# Recognizing a thioesterase domain with a minibinder

The surface to be covered on this thioesterase domain-containing protein from Streptococcus thermophilus consists mostly of β-strands. Leucine, valine, isoleucine and phenylalanine side chains form a hydrophobic patch, across which a 77-residue minibinder lays its first helix.

Target sequence: MALSTGDYAVTLRSNINYLKAGHLSDQLKLEGLCVHNGKTTKVVEVLITNQEEKILTRATFTMYVTGSISE

Starting binder: MTVEADLHGDGDDLFFVIAQFVAYAEMYGRDSKKVERIVRRTIERFLEAVREGKADPSDEETRRKFMNLFEEELRRD

A model of the two together, with the target as the first chain:
Amino acid sequence: MALSTGDYAVTLRSNINYLKAGHLSDQLKLEGLCVHNGKTTKVVEVLITNQEEKILTRATFTMYVTGSISE
Amino acid sequence: MTVEADLHGDGDDLFFVIAQFVAYAEMYGRDSKKVERIVRRTIERFLEAVREGKADPSDEETRRKFMNLFEEELRRD
């Protein structure tokens, strides 16, 4: 899945682990962290944590910046 | 960047979509409070639509619709 933005990026690889069942009734804390910020390759880790501080979902997205959308 | 949201419901597809929003926001979140605010608003709208039965997180068209809204808000000013 790719976003159409001013800076163009595509997801090269995603790894998502559902560590505990999450529910819409949960209060969620969403944390994103860029663990590698290269000029053309970025790696972002995402943690979804519930109100009991249990990690529900941990994901890693490897994203490739292909250039600007101008042209 | 850390985004907090209040959520009720279930489904792995839902959490995948949320994780994607956070990842794209983090990629574009260069200390901008604007980006964090837009991401939180987009997630809240998505969750509300799911709670009301107006959106299905497993539906590709629904996901694309909310992704387009997110992109439009990022481009404003």
């Amino acid at each position: 899945m790719a976003l159409s933005t001013g800076d163009y990026a595509v997801t090269l690889r995603s790894n998502i682990n559902y560590l505990k069942a999450g529910h819409l009734s949960d209060q969620l804390k969403l944390e994103g962290l860029c663990v590698h910020n290269g000029k053309t390759t970025k790696v972002v880790e995402v943690l979804i944590t519930n109100q009991e501080e249990k990690i529900l979902t941990r994901a890693t997205f490897t994203m490739y910046v292909t250039g600007s959308i101008s042209e | 960047m850390t985004v907090e949201a209040d959520l009720h419901g279930d489904g792995d597809d839902l959490f995948f979509v949320i994780a994607q929003f956070v990842a794209y926001a983090e990629m574009y979140g260069r200390d901008s409070k604007k980006v964090e605010r837009i991401v939180r608003r987009t997630i809240e709208r998505f969750l509300e639509a799911v709670r009301e039965g107006k959106a299905d997180p497993s539906d590709e068209e629904t996901r694309r619709k909310f992704m387009n809204l997110f992109e439009e808000e990022l481009r404003r000013d």

All structures and binding outcomes here are computational estimates, and none has been measured. Each round makes substitutions in the template, meaning the best binder so far.

## Round 1: leucine 7 to alanine, phenylalanine 15 to methionine

Per the model, Ala7 with Met15 probably leaves recognition of the target intact. Position 7, in the binder's first strand, has no steady contact with either side chain. In the first helix, Phe15 rests against target Gly22, Leu28 and Ile48, while Met15 meets target Tyr18 and Ile48, apparently an even hydrophobic exchange. The template is unchanged.

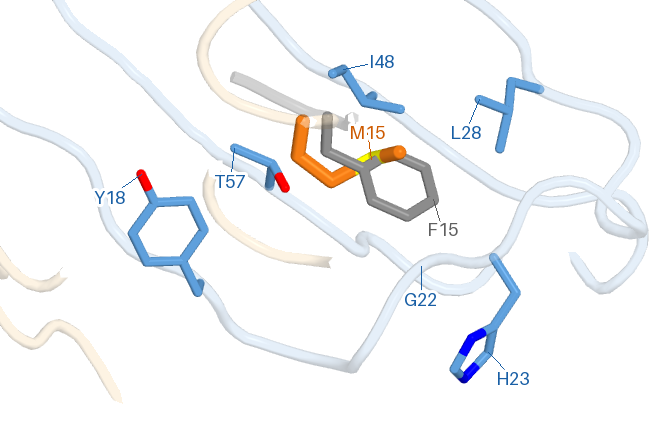
Phenylalanine 15 to methionine, with the old side chain gray, the new one orange, and target residues including Tyr18, Leu28 and Ile48 blue. These views use one predicted model apiece and draw its polar contacts as dashes; the text follows the consensus of the predictions, so the two can differ.

## Round 2: alanine 5 to valine

The predicted effect of Val5 on binding, judged against the template, is an improvement. Ala5 has no lasting contact, whereas Val5 lies against target Leu28 and shares a backbone hydrogen bond with it. Along the same binder strand, Thr2 reaches target Lys29 and Leu7 reaches target Gly22 and His23, although helical Leu14 leaves target Leu24. Branched at its β-carbon, valine favors extended backbones, which may help the strand pair with the target's sheet. This variant becomes the template.

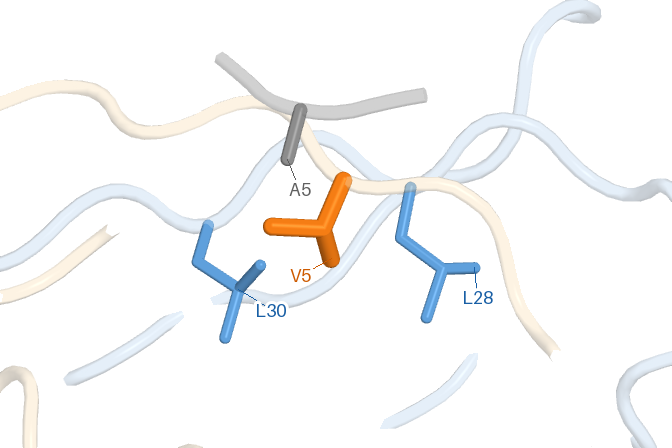
Alanine 5 to valine, beside target Leu28 and Leu30.

## Round 3: alanine 19 to threonine

The Thr19 variant's computed binding parallels the template's. Midway along the first helix, Ala19 touches target Val46 and Phe61. Threonine also reaches target Ile48 and Ala59, but binder Val5 loses its packing against target Leu28. That loss, or the cost of a hydroxyl among hydrophobic groups, may cancel the gain. Alanine stays.

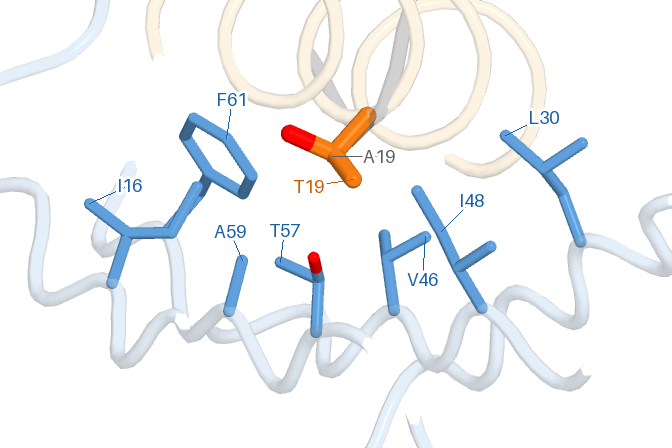
Alanine 19 to threonine, among target Val46, Ile48, Ala59 and Phe61.

## Round 4: tyrosine 24 to glutamine

The binder bearing Gln24 is expected to stick to the target about as well as the template. Helical Tyr24 covers target Leu3 and Met63 and hydrogen-bonds to target Thr11, while glutamine only grazes target Ala9 and Met63. The ring seems dispensable, but the substitution is not adopted.

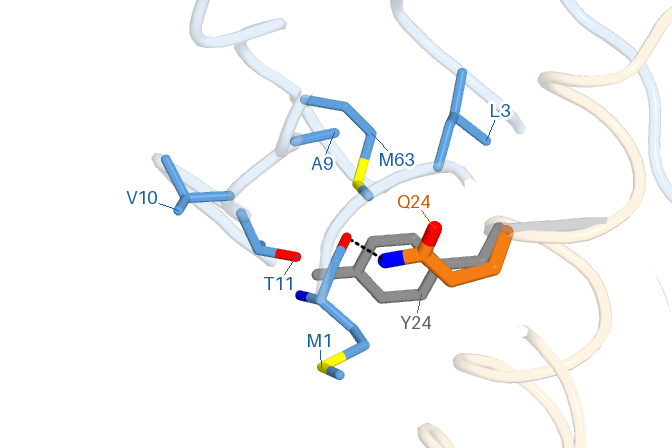
Tyrosine 24 to glutamine, near target Leu3, Ala9, Thr11 and Met63.

## Round 5: phenylalanine 15 to leucine

Per the model, Leu15 probably preserves recognition. Phe15 now contacts target Tyr18 and Ile48. Leucine keeps only the latter, and binder Asp12 loses its backbone hydrogen bond to target Tyr18. As with methionine, a hydrophobic group against target Ile48 appears sufficient. The template keeps phenylalanine.

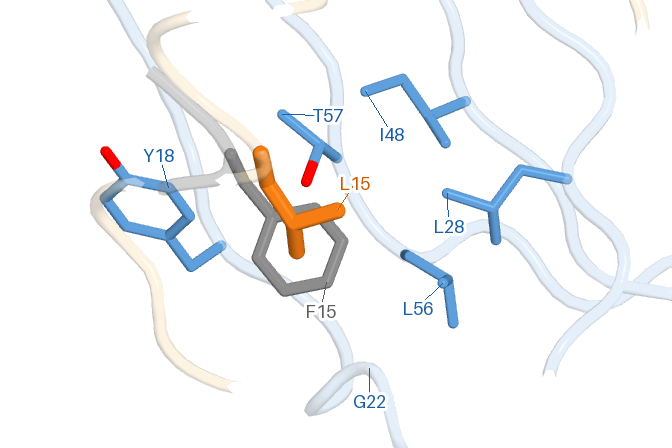
Phenylalanine 15 to leucine, near target Tyr18, Leu28 and Ile48.

## Round 6: aspartate 12 to threonine, glutamine 20 to valine, alanine 23 to tryptophan

The modelled effect of Thr12, Val20 and Trp23 on binding is a large reduction. In the template's helix, Asp12 engages target Tyr18, Gln20 hydrogen-bonds to target Thr11 and touches target Phe61, and Ala23 nestles against target Val44 and Phe61. The variant cannot be placed reliably, so its contacts are unknown. Tryptophan may overfill a space suited to a methyl group, and valine lacks glutamine's bonding amide, but the three effects cannot be separated. All are discarded.

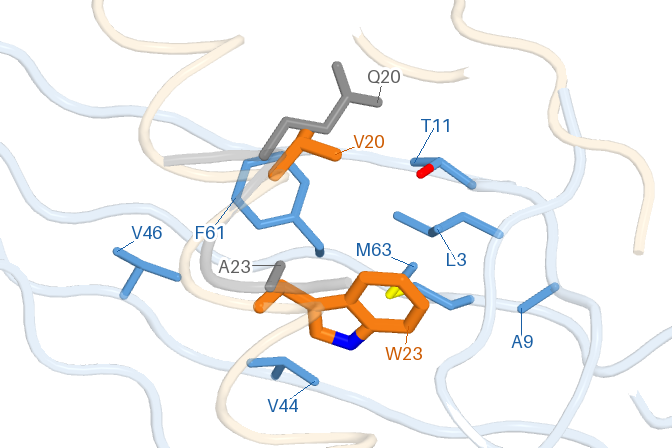
Alanine 23 to tryptophan and glutamine 20 to valine, superimposed on the template's pose near target Thr11, Val44 and Phe61.

## Round 7: tyrosine 24 to glutamine, glutamate 26 to glutamine

Predicted binding of the variant with Gln24 and Gln26 roughly matches the template's. Gln24 again trades tyrosine's contacts for a light touch on target Ala9 and Met63. Helical Glu26 lies along target Gly32, Leu33, Cys34 and Val44 and hydrogen-bonds to the cysteine's backbone; Gln26 keeps all but the cysteine interactions. These apparently matter little here, and the template stands.

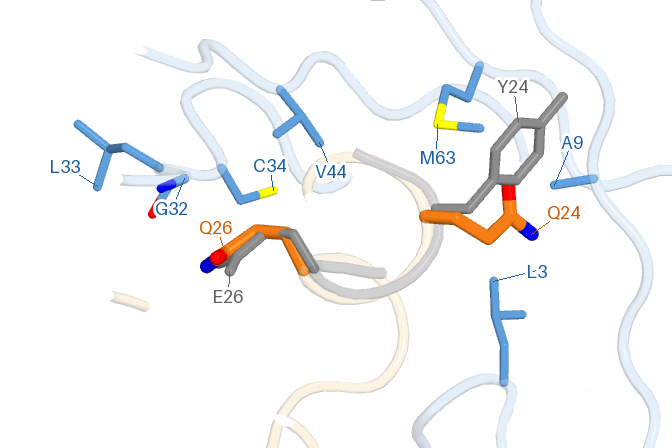
Tyrosine 24 to glutamine and glutamate 26 to glutamine, with target Ala9, Cys34, Val44 and Met63.

## Round 8: aspartate 10 to proline, glutamate 26 to glutamine

The binder bearing Pro10 and Gln26 is predicted to hold the target less well than the template. Gln26 retains glutamate's packing but loses the hydrogen bond to target Cys34, a loss tolerated in round 7. Position 10, in a loop, makes no steady contact before or after. The contacts therefore explain little, though proline may constrain the loop unfavorably. Neither substitution is kept.

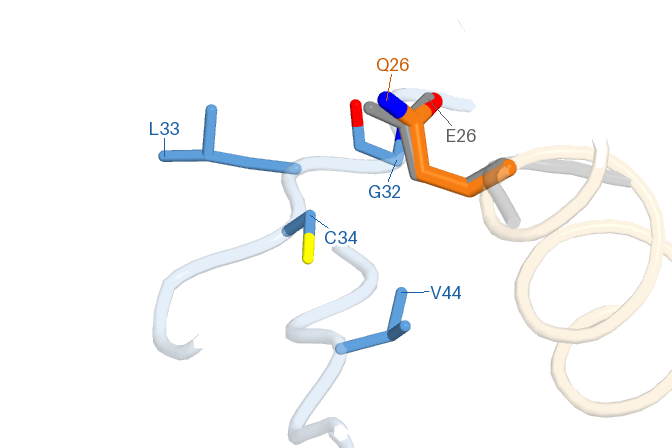
Glutamate 26 to glutamine, beside target Gly32, Leu33, Cys34 and Val44.

## Round 9: aspartate 12 to proline, phenylalanine 16 to arginine

Per the model, Pro12 with Arg16 probably enhances recognition. Pro12 preserves aspartate's packing and backbone hydrogen bond with target Tyr18. Arg16 stays against target Ile16 but lacks phenylalanine's contact with target Phe61. No new contact accounts for the gain. Proline may steady the start of the helix, or arginine may suit a partly exposed site. Both enter the template.

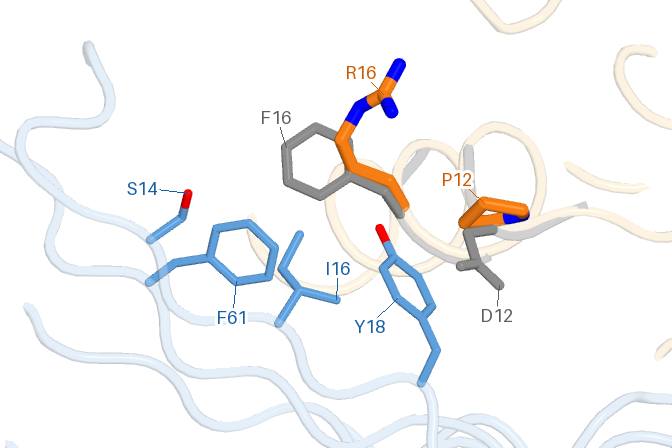
Aspartate 12 to proline and phenylalanine 16 to arginine, near target Ile16, Tyr18 and Phe61.

## Round 10: glutamate 4 to aspartate, tyrosine 28 to histidine

Judged against the template, Asp4 with His28 reduces computed binding. In the strand, Glu4 lies against target Lys29, whereas the shorter aspartate only brushes target Leu28 and Lys29. At the helix's end, His28 loses tyrosine's contact with target Tyr8. Lost reach plausibly outweighs the new contacts of binder Phe15 with target Gly22 and binder Tyr24 with target Leu3. The pair is dropped.

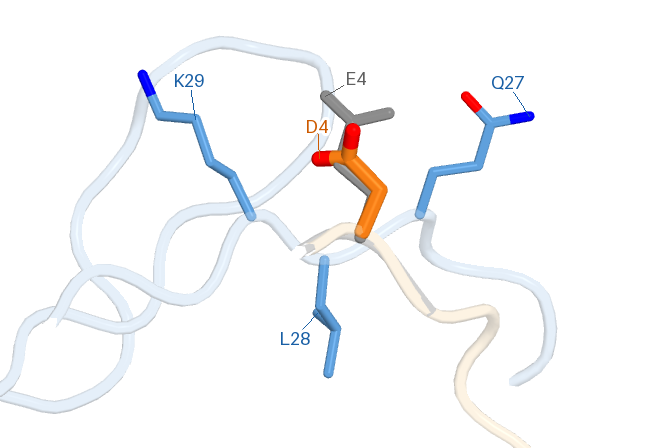
Glutamate 4 to aspartate, beside target Gln27, Leu28 and Lys29.

## Round 11: threonine 2 to valine, isoleucine 18 to methionine, methionine 27 to alanine

In predicted binding, the variant with Val2, Met18 and Ala27 outperforms the template. Val2 keeps threonine's contacts with target Lys29 and Glu31. In the helix, Met18 retains target Leu30 and exchanges target Ile48 for Leu28, while Ala27 withdraws from target Ala9 and Lys42 but still touches target Met63. Binder Phe15 gains target Leu28, and binder Val3 and Val5 stop packing against target Leu30. Hydrophobic repacking or relief of crowding could be responsible. All three substitutions are carried forward.

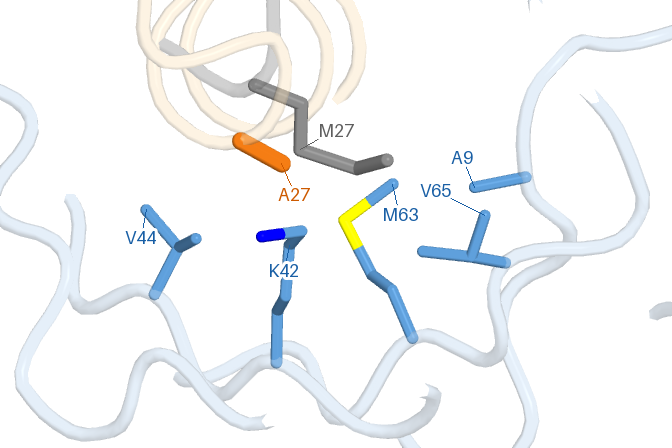
Methionine 27 to alanine, near target Ala9, Lys42 and Met63.

## Round 12: proline 12 to phenylalanine, alanine 27 to leucine

The binder bearing Phe12 and Leu27 is expected to stick less well than the template. Phe12 touches target Tyr18 as proline does, and Leu27 adds target Lys42 and Val44 to Met63. Binder Phe15 also gains target Gly22, and binder Gln20 bonds to target Thr11. Added contact thus fails to explain the result; bulk at position 27 or the loss of proline's rigidity may be costly. The template is retained.

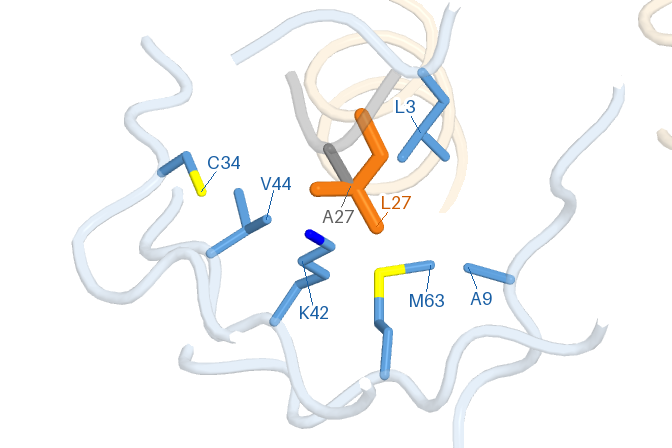
Alanine 27 to leucine, among target Lys42, Val44 and Met63.

## Round 13: leucine 7 to alanine, tyrosine 24 to valine

Per the model, Ala7 with Val24 probably impairs recognition. Leu7 by now rests on target Gly22, Asp26 and Leu28 and pairs its backbone with target Ser25 and Asp26. Alanine loses the glycine and serine interactions. Val24 scarcely reaches target Met63, where tyrosine covers target Tyr8, Ala9 and Met63, and binder Val5 and Phe15 also lose packing. Leu7 may matter more than in round 1 because it now engages the target, though Val24 could share the blame. Neither change is adopted.

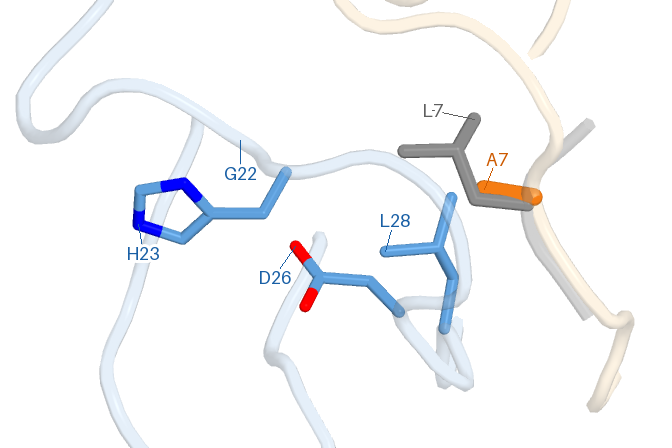
Leucine 7 to alanine, near target Gly22, His23, Asp26 and Leu28.

## Round 14: methionine 1 to leucine, leucine 7 to alanine, methionine 67 to lysine

The predicted effect of Leu1, Ala7 and Lys67 on binding is a reduction. Leu1 preserves the backbone bond to target Gly32. In the third helix, Lys67 skims target Ala9, where methionine has no steady contact. Ala7 loses leucine's bond to target Ser25 and its packing against target Gly22 and Asp26. Binder Gln20, Ala23 and Tyr28 gain contacts, while binder Glu26 loses packing against target Cys34. Shared with the previous round, Ala7 is the likeliest cause, though it is not isolated. The template stays.

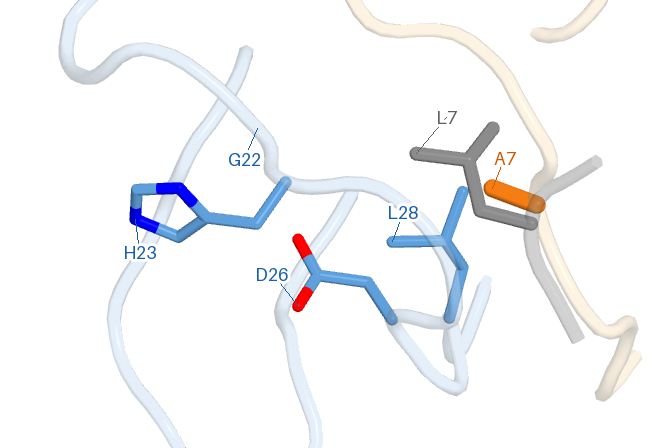
Leucine 7 to alanine, with target Gly22, Asp26 and Leu28.

## Round 15: tyrosine 24 to glutamine, glutamate 26 to glutamine

This time, the variant with Gln24 and Gln26 surpasses the template in modelled binding. Gln24 replaces tyrosine's packing with a hydrogen bond to the backbone of target Ala9. Gln26 keeps glutamate's packing without its bond to target Cys34. Nearby, binder Ala27 bonds through its backbone to target Lys42, and binder Tyr28 touches target Gly6 and pairs with the backbone of target Asp7. The same pair is neutral in round 7, so intervening substitutions, perhaps the smaller Ala27, may let the helix end settle differently. Both glutamines join the template.

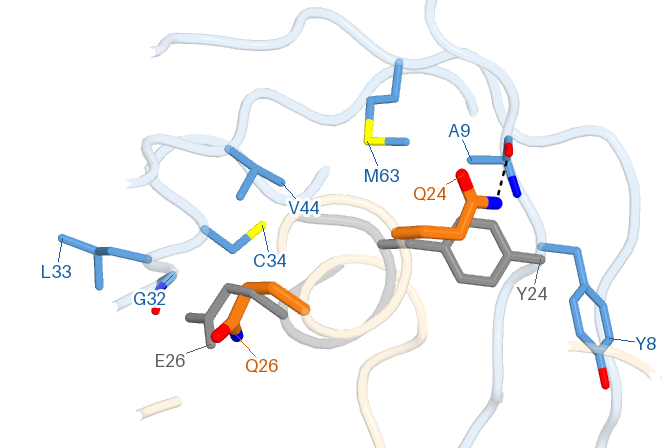
Tyrosine 24 to glutamine and glutamate 26 to glutamine, near target Tyr8, Ala9, Cys34 and Met63.

## Round 16: leucine 7 to lysine, proline 12 to tyrosine

The binder bearing Lys7 and Tyr12 is predicted to stick far worse than the template. Tyr12 keeps proline's contact with target Tyr18 and adds a backbone hydrogen bond, but Lys7 sustains none of leucine's interactions. The binder shifts: its Met1 loses the backbone bond to target Gly32, and its Val2 leaves target Lys29 and Glu31. A charge at leucine's hydrophobic site plausibly unseats the strand, although losing proline may contribute. Both are rejected.

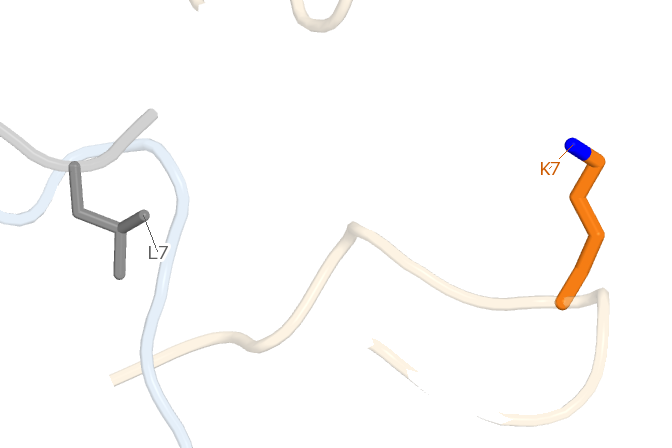
Leucine 7 to lysine, with the template superimposed on the variant's pose and no target residue within drawing range.

## What the target asks of a binder

The best design is that of round 15, with predicted binding far better than the starting binder's. It carries Val2, Val5, Pro12, Arg16, Met18, Gln24, Gln26 and Ala27.

Final binder: MVVEVDLHGDGPDLFRVMAQFVAQAQAYGRDSKKVERIVRRTIERFLEAVREGKADPSDEETRRKFMNLFEEELRRD

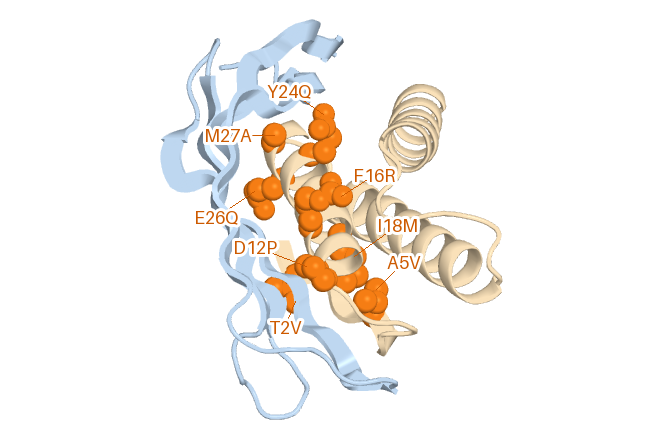
The final complex, with the target pale blue, the binder pale orange, and side chains that differ from the start as orange spheres.

The predictions favor a strand paired with the target's sheet, joining the backbones of binder residues 1, 3, 5 and 7 to target Gly32, Leu30, Leu28 and Asp26. Valine suits position 5, the only gain traced to a single substitution, and leucine suits position 7 once the strand engages.

Beside it, they favor a helix with hydrophobic side chains at positions 15, 18 and 22 over target Leu28, Leu30, Val46 and Ile48, and small ones at 19, 23 and 27, near target Phe61 and Met63. Pro12 with Arg16 is favored at one end, and Gln24 with Gln26 at the other, the latter pair only in the later template.

The changes to avoid, each seen only in combination, are shortening or charging an engaged Leu7, adding bulk at 23 or 27, replacing Pro12 with an aromatic residue, putting proline at 10, and shortening Glu4 and Tyr28. On this surface, more contact does not by itself improve predicted binding.